A histidine stood out from a helix near the end of the target, its polar, aromatic ring flanked by small alanines. The target was small ribosomal subunit protein bS20 from a Bacteroidota bacterium, and the binder was a nanobody.

Target sequence: MAAPTKKKKKTARSKSALKRQRQIERRRARNLVWKAKLRQALRALRKETDPTKLPQLLRAAHSIIDRVARRNIIHRNKAARYKSRLAHWVAQRLANRSA

Starting nanobody: QVQLQESGGGLVQPGGSLRLSCIASGRTSGILLTGWFRQVPGKERTFVSGIVWSDGPTYYVNSVKGRFTISRDRAKNTVYLQMNSLKPEDTAVYYCAALDTAEARFYWGQGTQVTVSS

Co-folded model of the target and the binder:
């Protein structure tokens, strides 16, 4: 008596595993998009040499950080650290200008 | 909207010390970075020192490192600049500044004169 060759497809546990895997993949893809947006905003701040443009770039970066924190892509403590690091980059840029 | 008021400037001999204060009033919830700039007549304002408003890192232009110390008192919404070992080159109008990200702008005080003269 031969056992069915399709054991993988039939259990409720197998359906639950597939559903969980799809949720993991969607979450990972979404997280990558948001993390790329955050990296681009950070890069724009690092490149900017005109101090009058810094507040707008910071507001844009803050919006992205807050959105990724609200969506639980990053923890709120990490969001606070990103905001502090953005202030660091602005202050460092200002301090590094040659007299 | 936030308003900044500096105090503590004055005339001092080289090697002397001064302590500047900056009181922030109004809506301070959007302030990310506060600090000090200075300006010599005919030149642009230049950064001196900054502190992240939430007790974060401190920053200094190289010419003042080891001589100036920035600090804050959260209860008073006040930022301080302790200026030691003052040099004639430190002579300038010192402006308190706040970077506000909610309103996407810098706020400035009206300035306090520091004169270091032998």
């Amino acid at each position: 008596m031969a056992a069915p060759t399709k054991k993988k497809k039939k259990t409720a546990r197998s359906k639950s595993a597939l559903k969980r895997q799809r949720q993991i993949e969607r979450r990972r893809a979404r997280n990558l998009v948001w993390k790329a947006k955050l990296r681009q905003a950070l890069r724009a701040l690092r490149k900017e040499t005109d101090p009058t443009k810094l507040p707008q770039l910071l507001r844009a970066a803050h919006s992205i950080i807050d959105r990724v924190a609200r969506r639980n892509i990053i923890h709120r403590n990490k969001a606070a650290r990103y905001k502090s690091r953005l202030a660091h980059w602005v202050a460092q840029r200002l301090a590094n200008r040659s007299a | 909207q936030v308003q900044l008021q500096e105090s503590g400037g004055g005339l001092v001999q080289p090697g002397g010390s001064l302590r500047l204060s900056c009181i922030a009033s109004g809506r301070t919830s959007g302030i990310l970075l506060t600090g000090w700039f200075r300006q010599v007549p005919g030149k642009e304002r230049t950064f001196v020192s900054g502190i992240v408003w939430s007790d974060g890192p401190t920053y200094y232009v190289n010419s003042v490192k080891g001589r100036f110390t920035i600090s804050r008192d959260r209860a008073k919404n006040t930022v301080y600049l302790q200026m030691n070992s003052l040099k004639p080159e430190d002579t300038a109008v010192y402006y308190c500044a706040a970077l506000d990200t909610a309103e996407a702008r810098f706020y400035w005080g009206q300035g306090t004169q520091v004169t270091v003269s032998s």

All structures and binding effects here were computed rather than measured, and may be mistaken. Residues are numbered sequentially along each chain, not by an antibody scheme.

That histidine, the target's H88, began hydrogen-bonded to Y59 in the nanobody's CDR2 loop. CDR1 reached the target's L58, H62, A87 and A91, CDR3 lay along the helix from P55 to H62, and the framework covered L94 and A95. Each mutant was compared with the template, the best design up to that point, which at first was the starting nanobody.

## V52R+L99R+A102I

Computed binding went down sharply with V52R+L99R+A102I, and the mutant could not be placed reliably on the target. In the template, L99 of CDR3 rested against the target's P55 and L58, while V52 in CDR2 and A102 in CDR3 only grazed its A87 and R59, respectively. Forcing a charge onto the nonpolar patch beneath position 99 was a plausible cause, but the replacements were not tested separately.

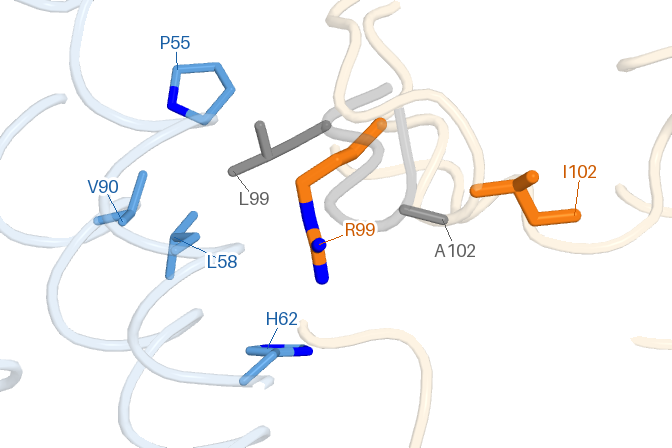
L99R and A102I laid onto the template's pose, with old side chains in gray, new ones in orange and the target's P55, L58, H62 and V90 in blue. Throughout, dashed lines are the polar contacts of just the one model drawn; only those that persist from model to model count as bonds in the text.

## R105A

The CDR3 replacement R105A left computed binding essentially unchanged. Arginine and alanine alike only brushed the target's P55, so the long, charged side chain appeared to add little at the interface. The template stayed as it was.

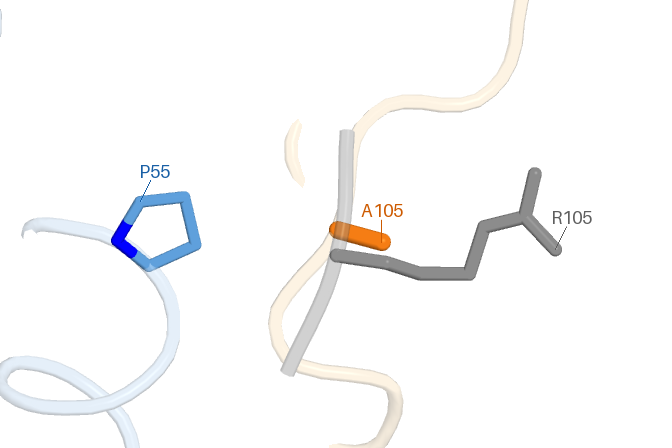
R105A beside the target's P55.

## E103A

With E103A, also in CDR3, computed binding went up, and this mutant became the template. Neither side chain made much contact with the target's R59, but the backbone of the binder's neighbouring A102 gained a hydrogen bond to it. A glutamate near an arginine might have suggested a salt bridge, yet none was seen. Removing the acid may have let the loop present its backbone instead.

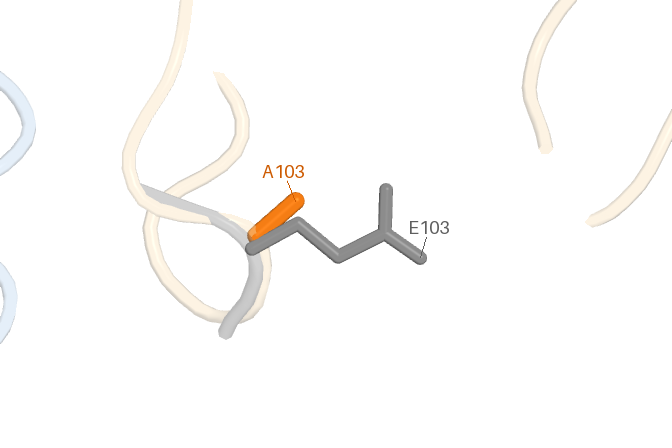
E103A, with no target residue near enough to be drawn.

## L33F

L33F in CDR1 sent computed binding far down. The leucine had sat against the target's A91, whereas the mutant had no dependable bound arrangement. An alanine lets a partner approach a helix closely, and the larger, rigid phenyl ring probably did not fit that space.

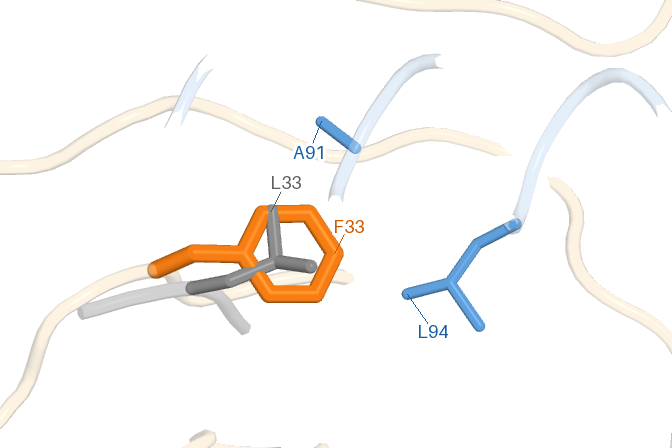
L33F with the target's A91 and L94.

## A104F

Computed binding held roughly steady with A104F in CDR3, and the replacement was not kept. Alanine had touched the target's Q56 and R59; the ring lay against L58, R59 and H62, and the binder's A103 gained a backbone hydrogen bond to R59. Meanwhile, the binder's T101 lost its contacts with L58 and H62, and its L32 parted from the target's A87. The gains and losses apparently cancelled.

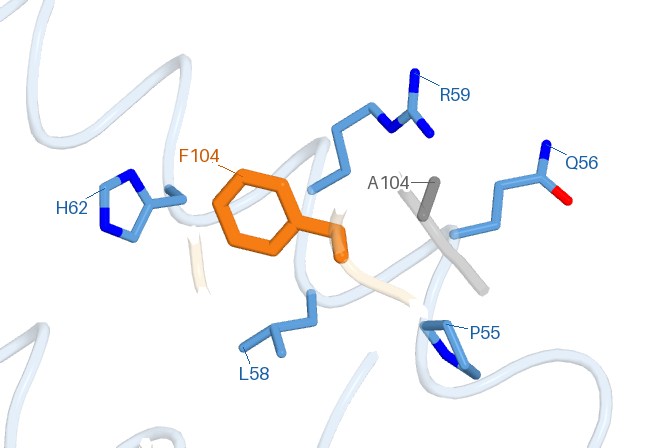
A104F among the target's P55, Q56, L58, R59 and H62.

## L99Y

L99Y brought computed binding down steeply. In this template the CDR3 leucine leaned on the target's P55, but with tyrosine no convincing complex emerged. Aromatic rings often pair well with proline, so the difficulty was more likely a lack of room for the ring or of a partner for its hydroxyl.

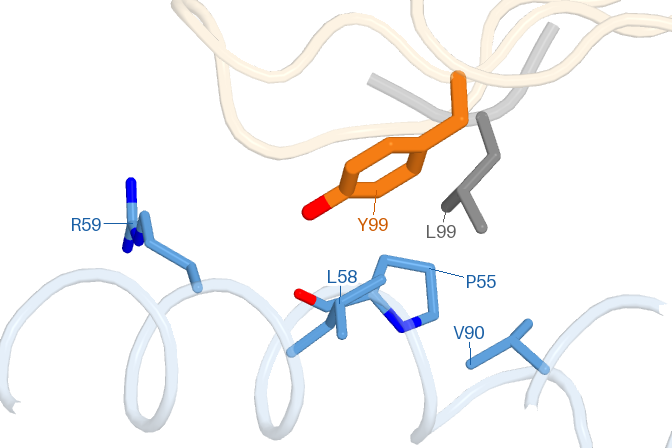
L99Y laid onto the template's pose, with the target's P55, L58, R59 and V90.

## D55L

Computed binding went down with D55L in CDR2. The aspartate had formed a hydrogen bond to the target's H88, which leucine could not do, and the new side chain merely skimmed the target's S84. The binder's P57 also lost contact with H88, suggesting that the polar link had helped hold this part of the loop against the histidine.

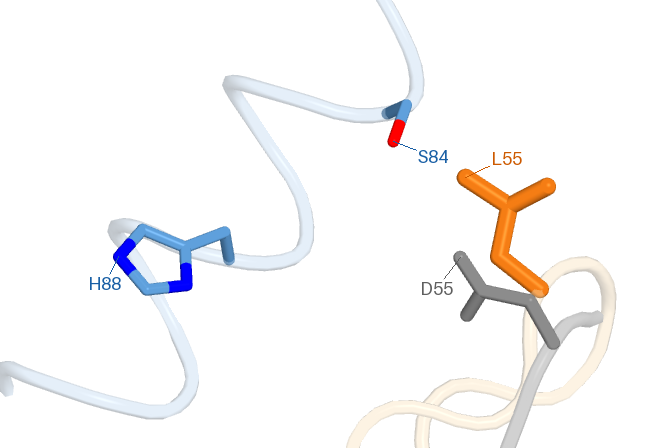
D55L near the target's S84 and H88.

## R105L

R105L lowered computed binding. Like the arginine before it, this CDR3 leucine made only glancing contact with the target's P55. Loss of the charge was an unlikely cause, since alanine had been tolerated here, and the contacts did not explain the decline.

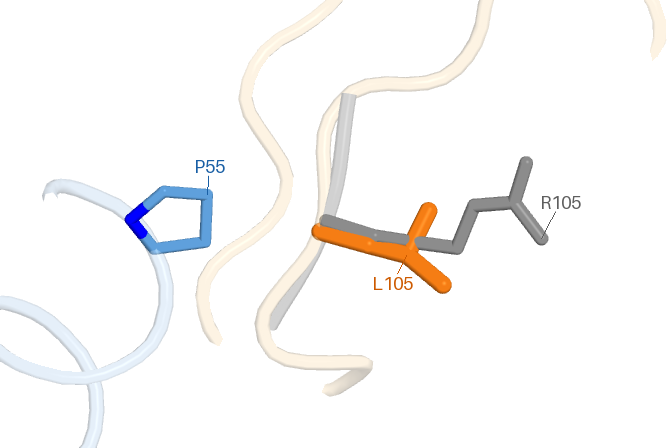
R105L next to the target's P55.

## Y59L

A large fall in computed binding followed Y59L in CDR2. The tyrosine had spread across the target's H88, A91 and Q92 while hydrogen-bonding to H88, and without it the nanobody could not be positioned with confidence. Leucine lacked both the flat ring and the hydroxyl, so either loss could have been responsible.

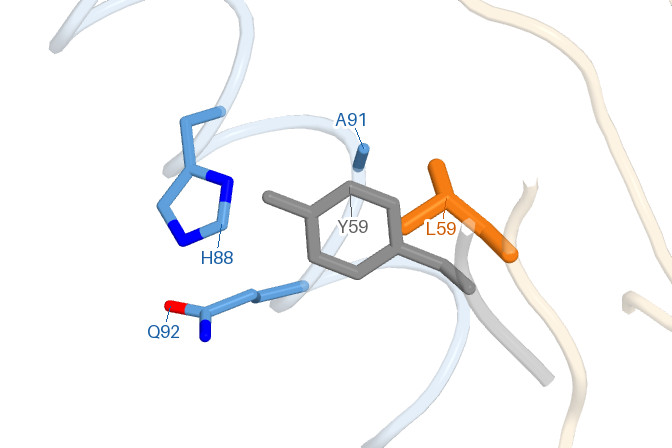
Y59L facing the target's H88, A91 and Q92.

## L32A+D55S+A104V

With L32A+D55S+A104V, spread over all three binding loops, computed binding went far down and no reliable complex was found. The binder's L32 had contacted the target's L58 and A87, its D55 had bonded to H88, and its A104 had fitted against Q56 and R59. The mutant shortened the first two side chains and added a branch to the third, and the damage could not be assigned to any one change.

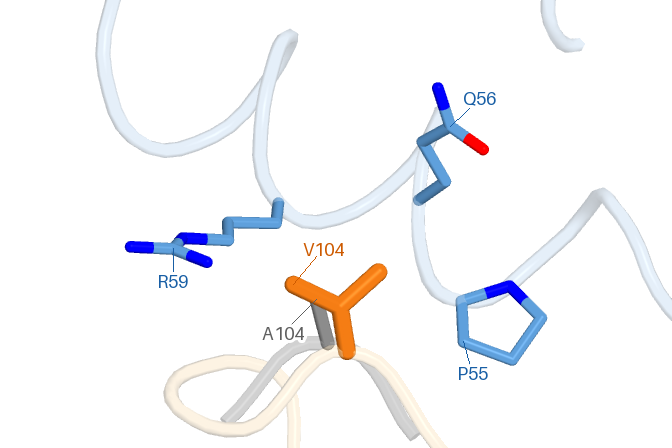
A104V with the target's P55, Q56 and R59.

## T101V

T101V in CDR3 raised computed binding and joined E103A in the template. Threonine had lain against the target's L58 and H62; valine kept those contacts and added R59. The two side chains have nearly the same shape, with a methyl in valine where threonine has a hydroxyl. The gain therefore suggested that this spot preferred a wholly nonpolar partner, despite the polar groups of the arginine and histidine around it.

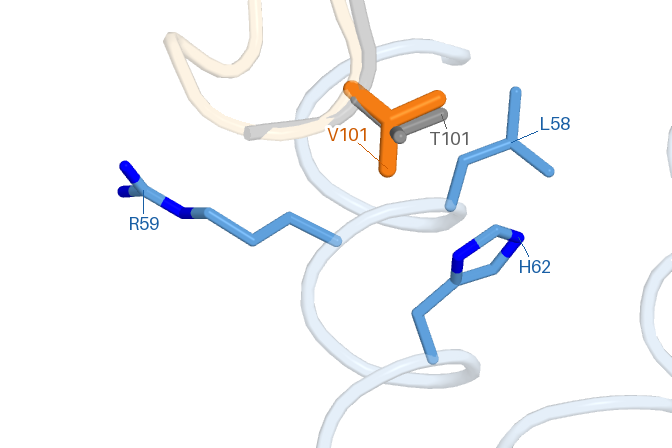
T101V against the target's L58, R59 and H62.

## V101A

Trimming the same residue with V101A took computed binding down, so valine stayed. Alanine still reached the target's L58 and H62, but not R59. Elsewhere, the binder's L99 shifted from the target's P55 to V90, A104 shifted from Q56 to P55, F37 gained L94 and L32 lost A87. A lone methyl probably underfilled the site and let the interface settle differently.

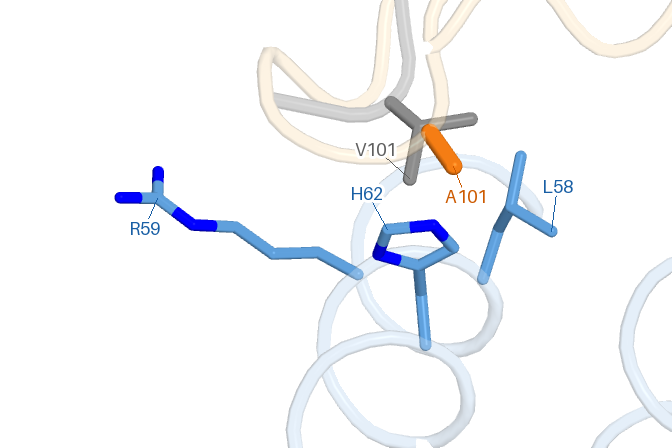
V101A with the target's L58, R59 and H62.

## A104T

Computed binding dropped a long way with A104T. The CDR3 alanine had met both Q56 and R59 of the target, while threonine retained only R59. Size alone was a poor explanation, because phenylalanine had been tolerated in an earlier template. Branching right next to the backbone may have strained the loop, an idea consistent with the poor result of the mutant containing A104V.

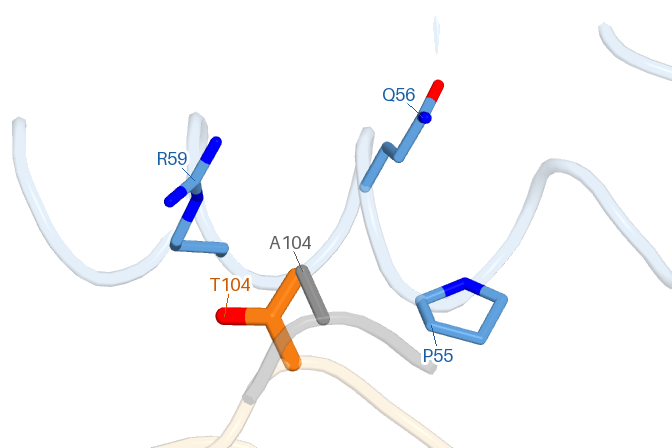
A104T beside the target's P55, Q56 and R59.

## Y59F

Y59F made little difference to computed binding, and the template kept its tyrosine. Phenylalanine gave up the hydrogen bond to the target's H88 but still covered H88, A91 and Q92. Set beside the large loss with leucine, this implied that the aromatic ring did most of the work at this CDR2 position and that the hydroxyl was dispensable.

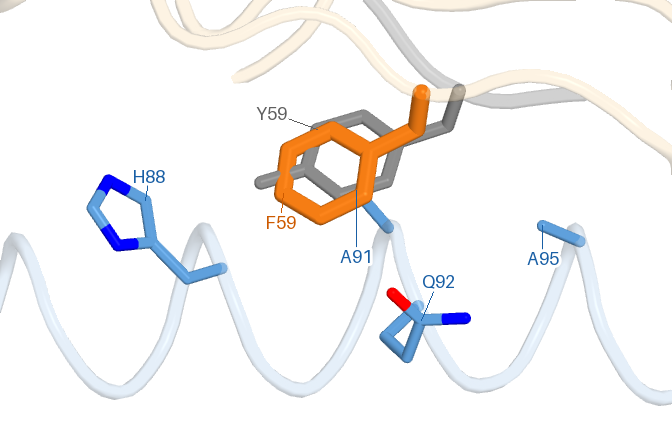
Y59F over the target's H88, A91, Q92 and A95.

## L32I+L99M+A104G

Computed binding went up with L32I+L99M+A104G, and all three replacements entered the template. In CDR1, I32 kept leucine's contact with the target's A87. In CDR3, M99 stayed on the target's P55 and exchanged L58 for V90, while G104 traded alanine's packing against Q56 and R59 for a hydrogen bond between its backbone and that of Q56. The binder's A103 also gained a backbone hydrogen bond to R59, and its F106 reached the target's T52.

Glycine may have let the loop draw closer to the helix, with the flexible methionine adapting beside it, but no mutant isolated these contributions.

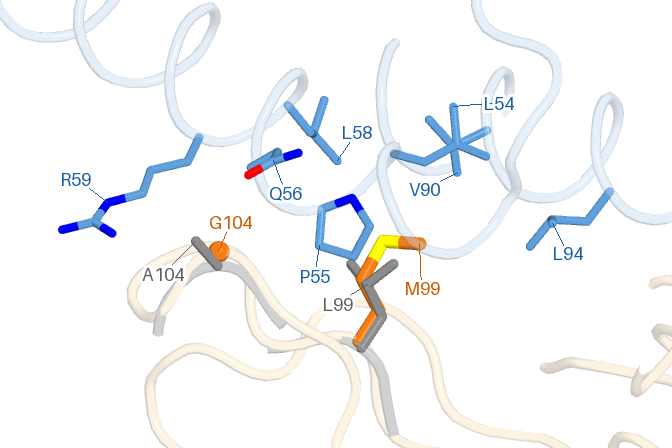
L99M and A104G with the target's L54, P55, Q56, L58, R59, V90 and L94.

## V101Q

V101Q moved computed binding down. Where the CDR3 valine had engaged the target's L58, R59 and H62, glutamine held only H62, and the binder's I32 lost the target's A87. Together with threonine and alanine, this longer, polar residue pointed to a site best filled by a compact, branched hydrocarbon.

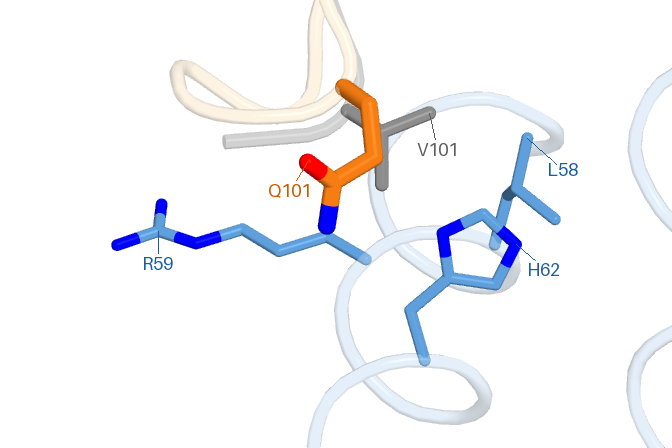
V101Q near the target's L58, R59 and H62.

## V52I

Computed binding stayed about level with V52I in CDR2, which was not carried forward. By this stage the valine sat against the target's A87 and H88, and isoleucine did the same. There seemed to be room for the extra carbon, but nothing new for it to reach.

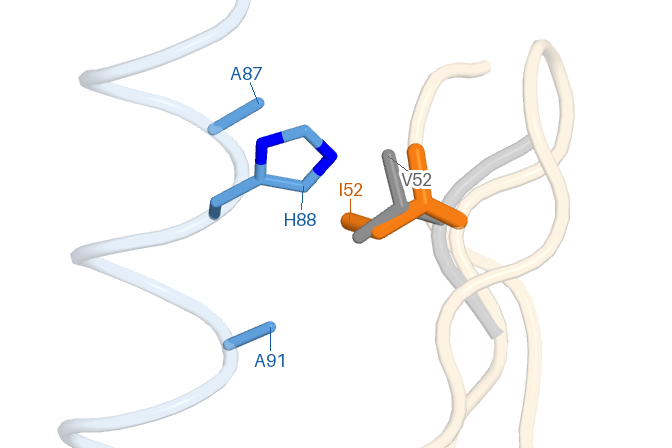
V52I alongside the target's A87, H88 and A91.

## S54R+A102R+F106L

The mutant S54R+A102R+F106L took computed binding down. Position 54 in CDR2 had no lasting target contact with either side chain, and R102 in CDR3 preserved the backbone hydrogen bond to the target's R59. L106 only grazed the target's P51 and P55, where phenylalanine had rested on T52 and P55. The binder's D55 gained a hydrogen bond to the target's S84, but its V101 lost R59 and its G104 lost the backbone bond to Q56. Removing the ring may have loosened CDR3, although the added arginines could also have been unwelcome near so basic a protein.

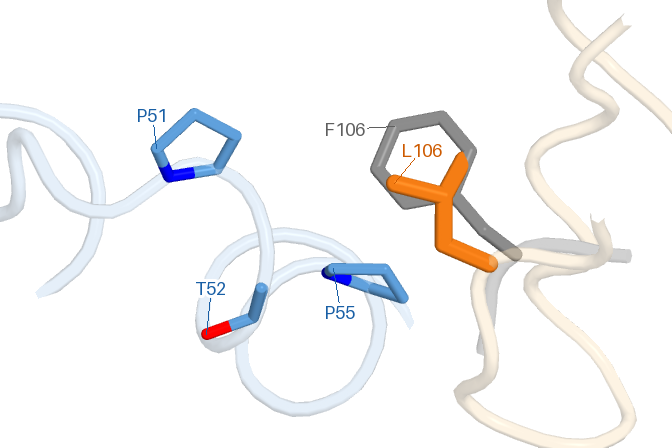
F106L with the target's P51, T52 and P55.

## The final design and its interface

The best design was the template carrying L32I+L99M+T101V+E103A+A104G. Its computed binding was far above that of the starting nanobody, and its interface was predicted with moderate confidence.

Final nanobody: QVQLQESGGGLVQPGGSLRLSCIASGRTSGIILTGWFRQVPGKERTFVSGIVWSDGPTYYVNSVKGRFTISRDRAKNTVYLQMNSLKPEDTAVYYCAAMDVAAGRFYWGQGTQVTVSS

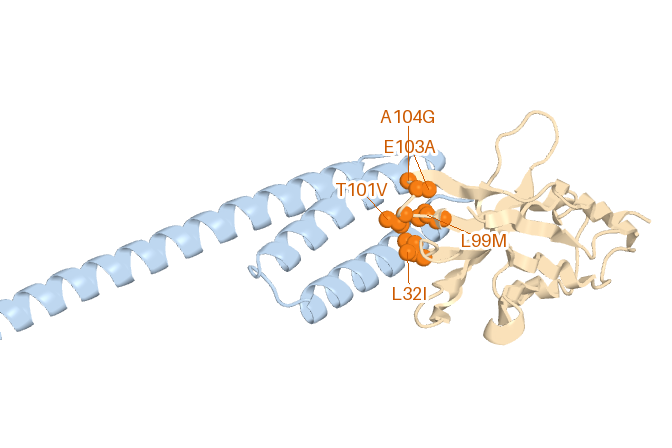
The final complex, with the target in pale blue, the binder in pale orange and the side chains that differ from the start as orange spheres.

Around the target's H88, the predictions favored an aromatic ring at binder position 59, either tyrosine or phenylalanine, and a hydrogen-bonding aspartate at 55, with valine or isoleucine at 52. Aliphatic side chains at binder positions 32 and 33 suited the target's A87 and A91. The framework residues F47 and V61 extended the interface toward the target's C terminus, though neither was varied.

Along the target's T52 to H62, the predictions favored a close-fitting CDR3, with leucine or methionine at 99, valine at 101 and phenylalanine retained at 106. Small residues at 102 to 104 offered their backbone to the target's R59 and Q56. The support for I32, M99, G104 and F106 came only from combined replacements.

The predictions argued against aromatic bulk at binder positions 33 and 99, leucine at 55, 59 or 105, an undersized or polar residue at 101, glutamate at 103 and branching next to the backbone at 104. Neither mutant with added arginines fared well. Overall, they favored nonpolar side chains sized to the helical surface, a ring and a polar partner for the histidine, and a loop backbone free to make hydrogen bonds.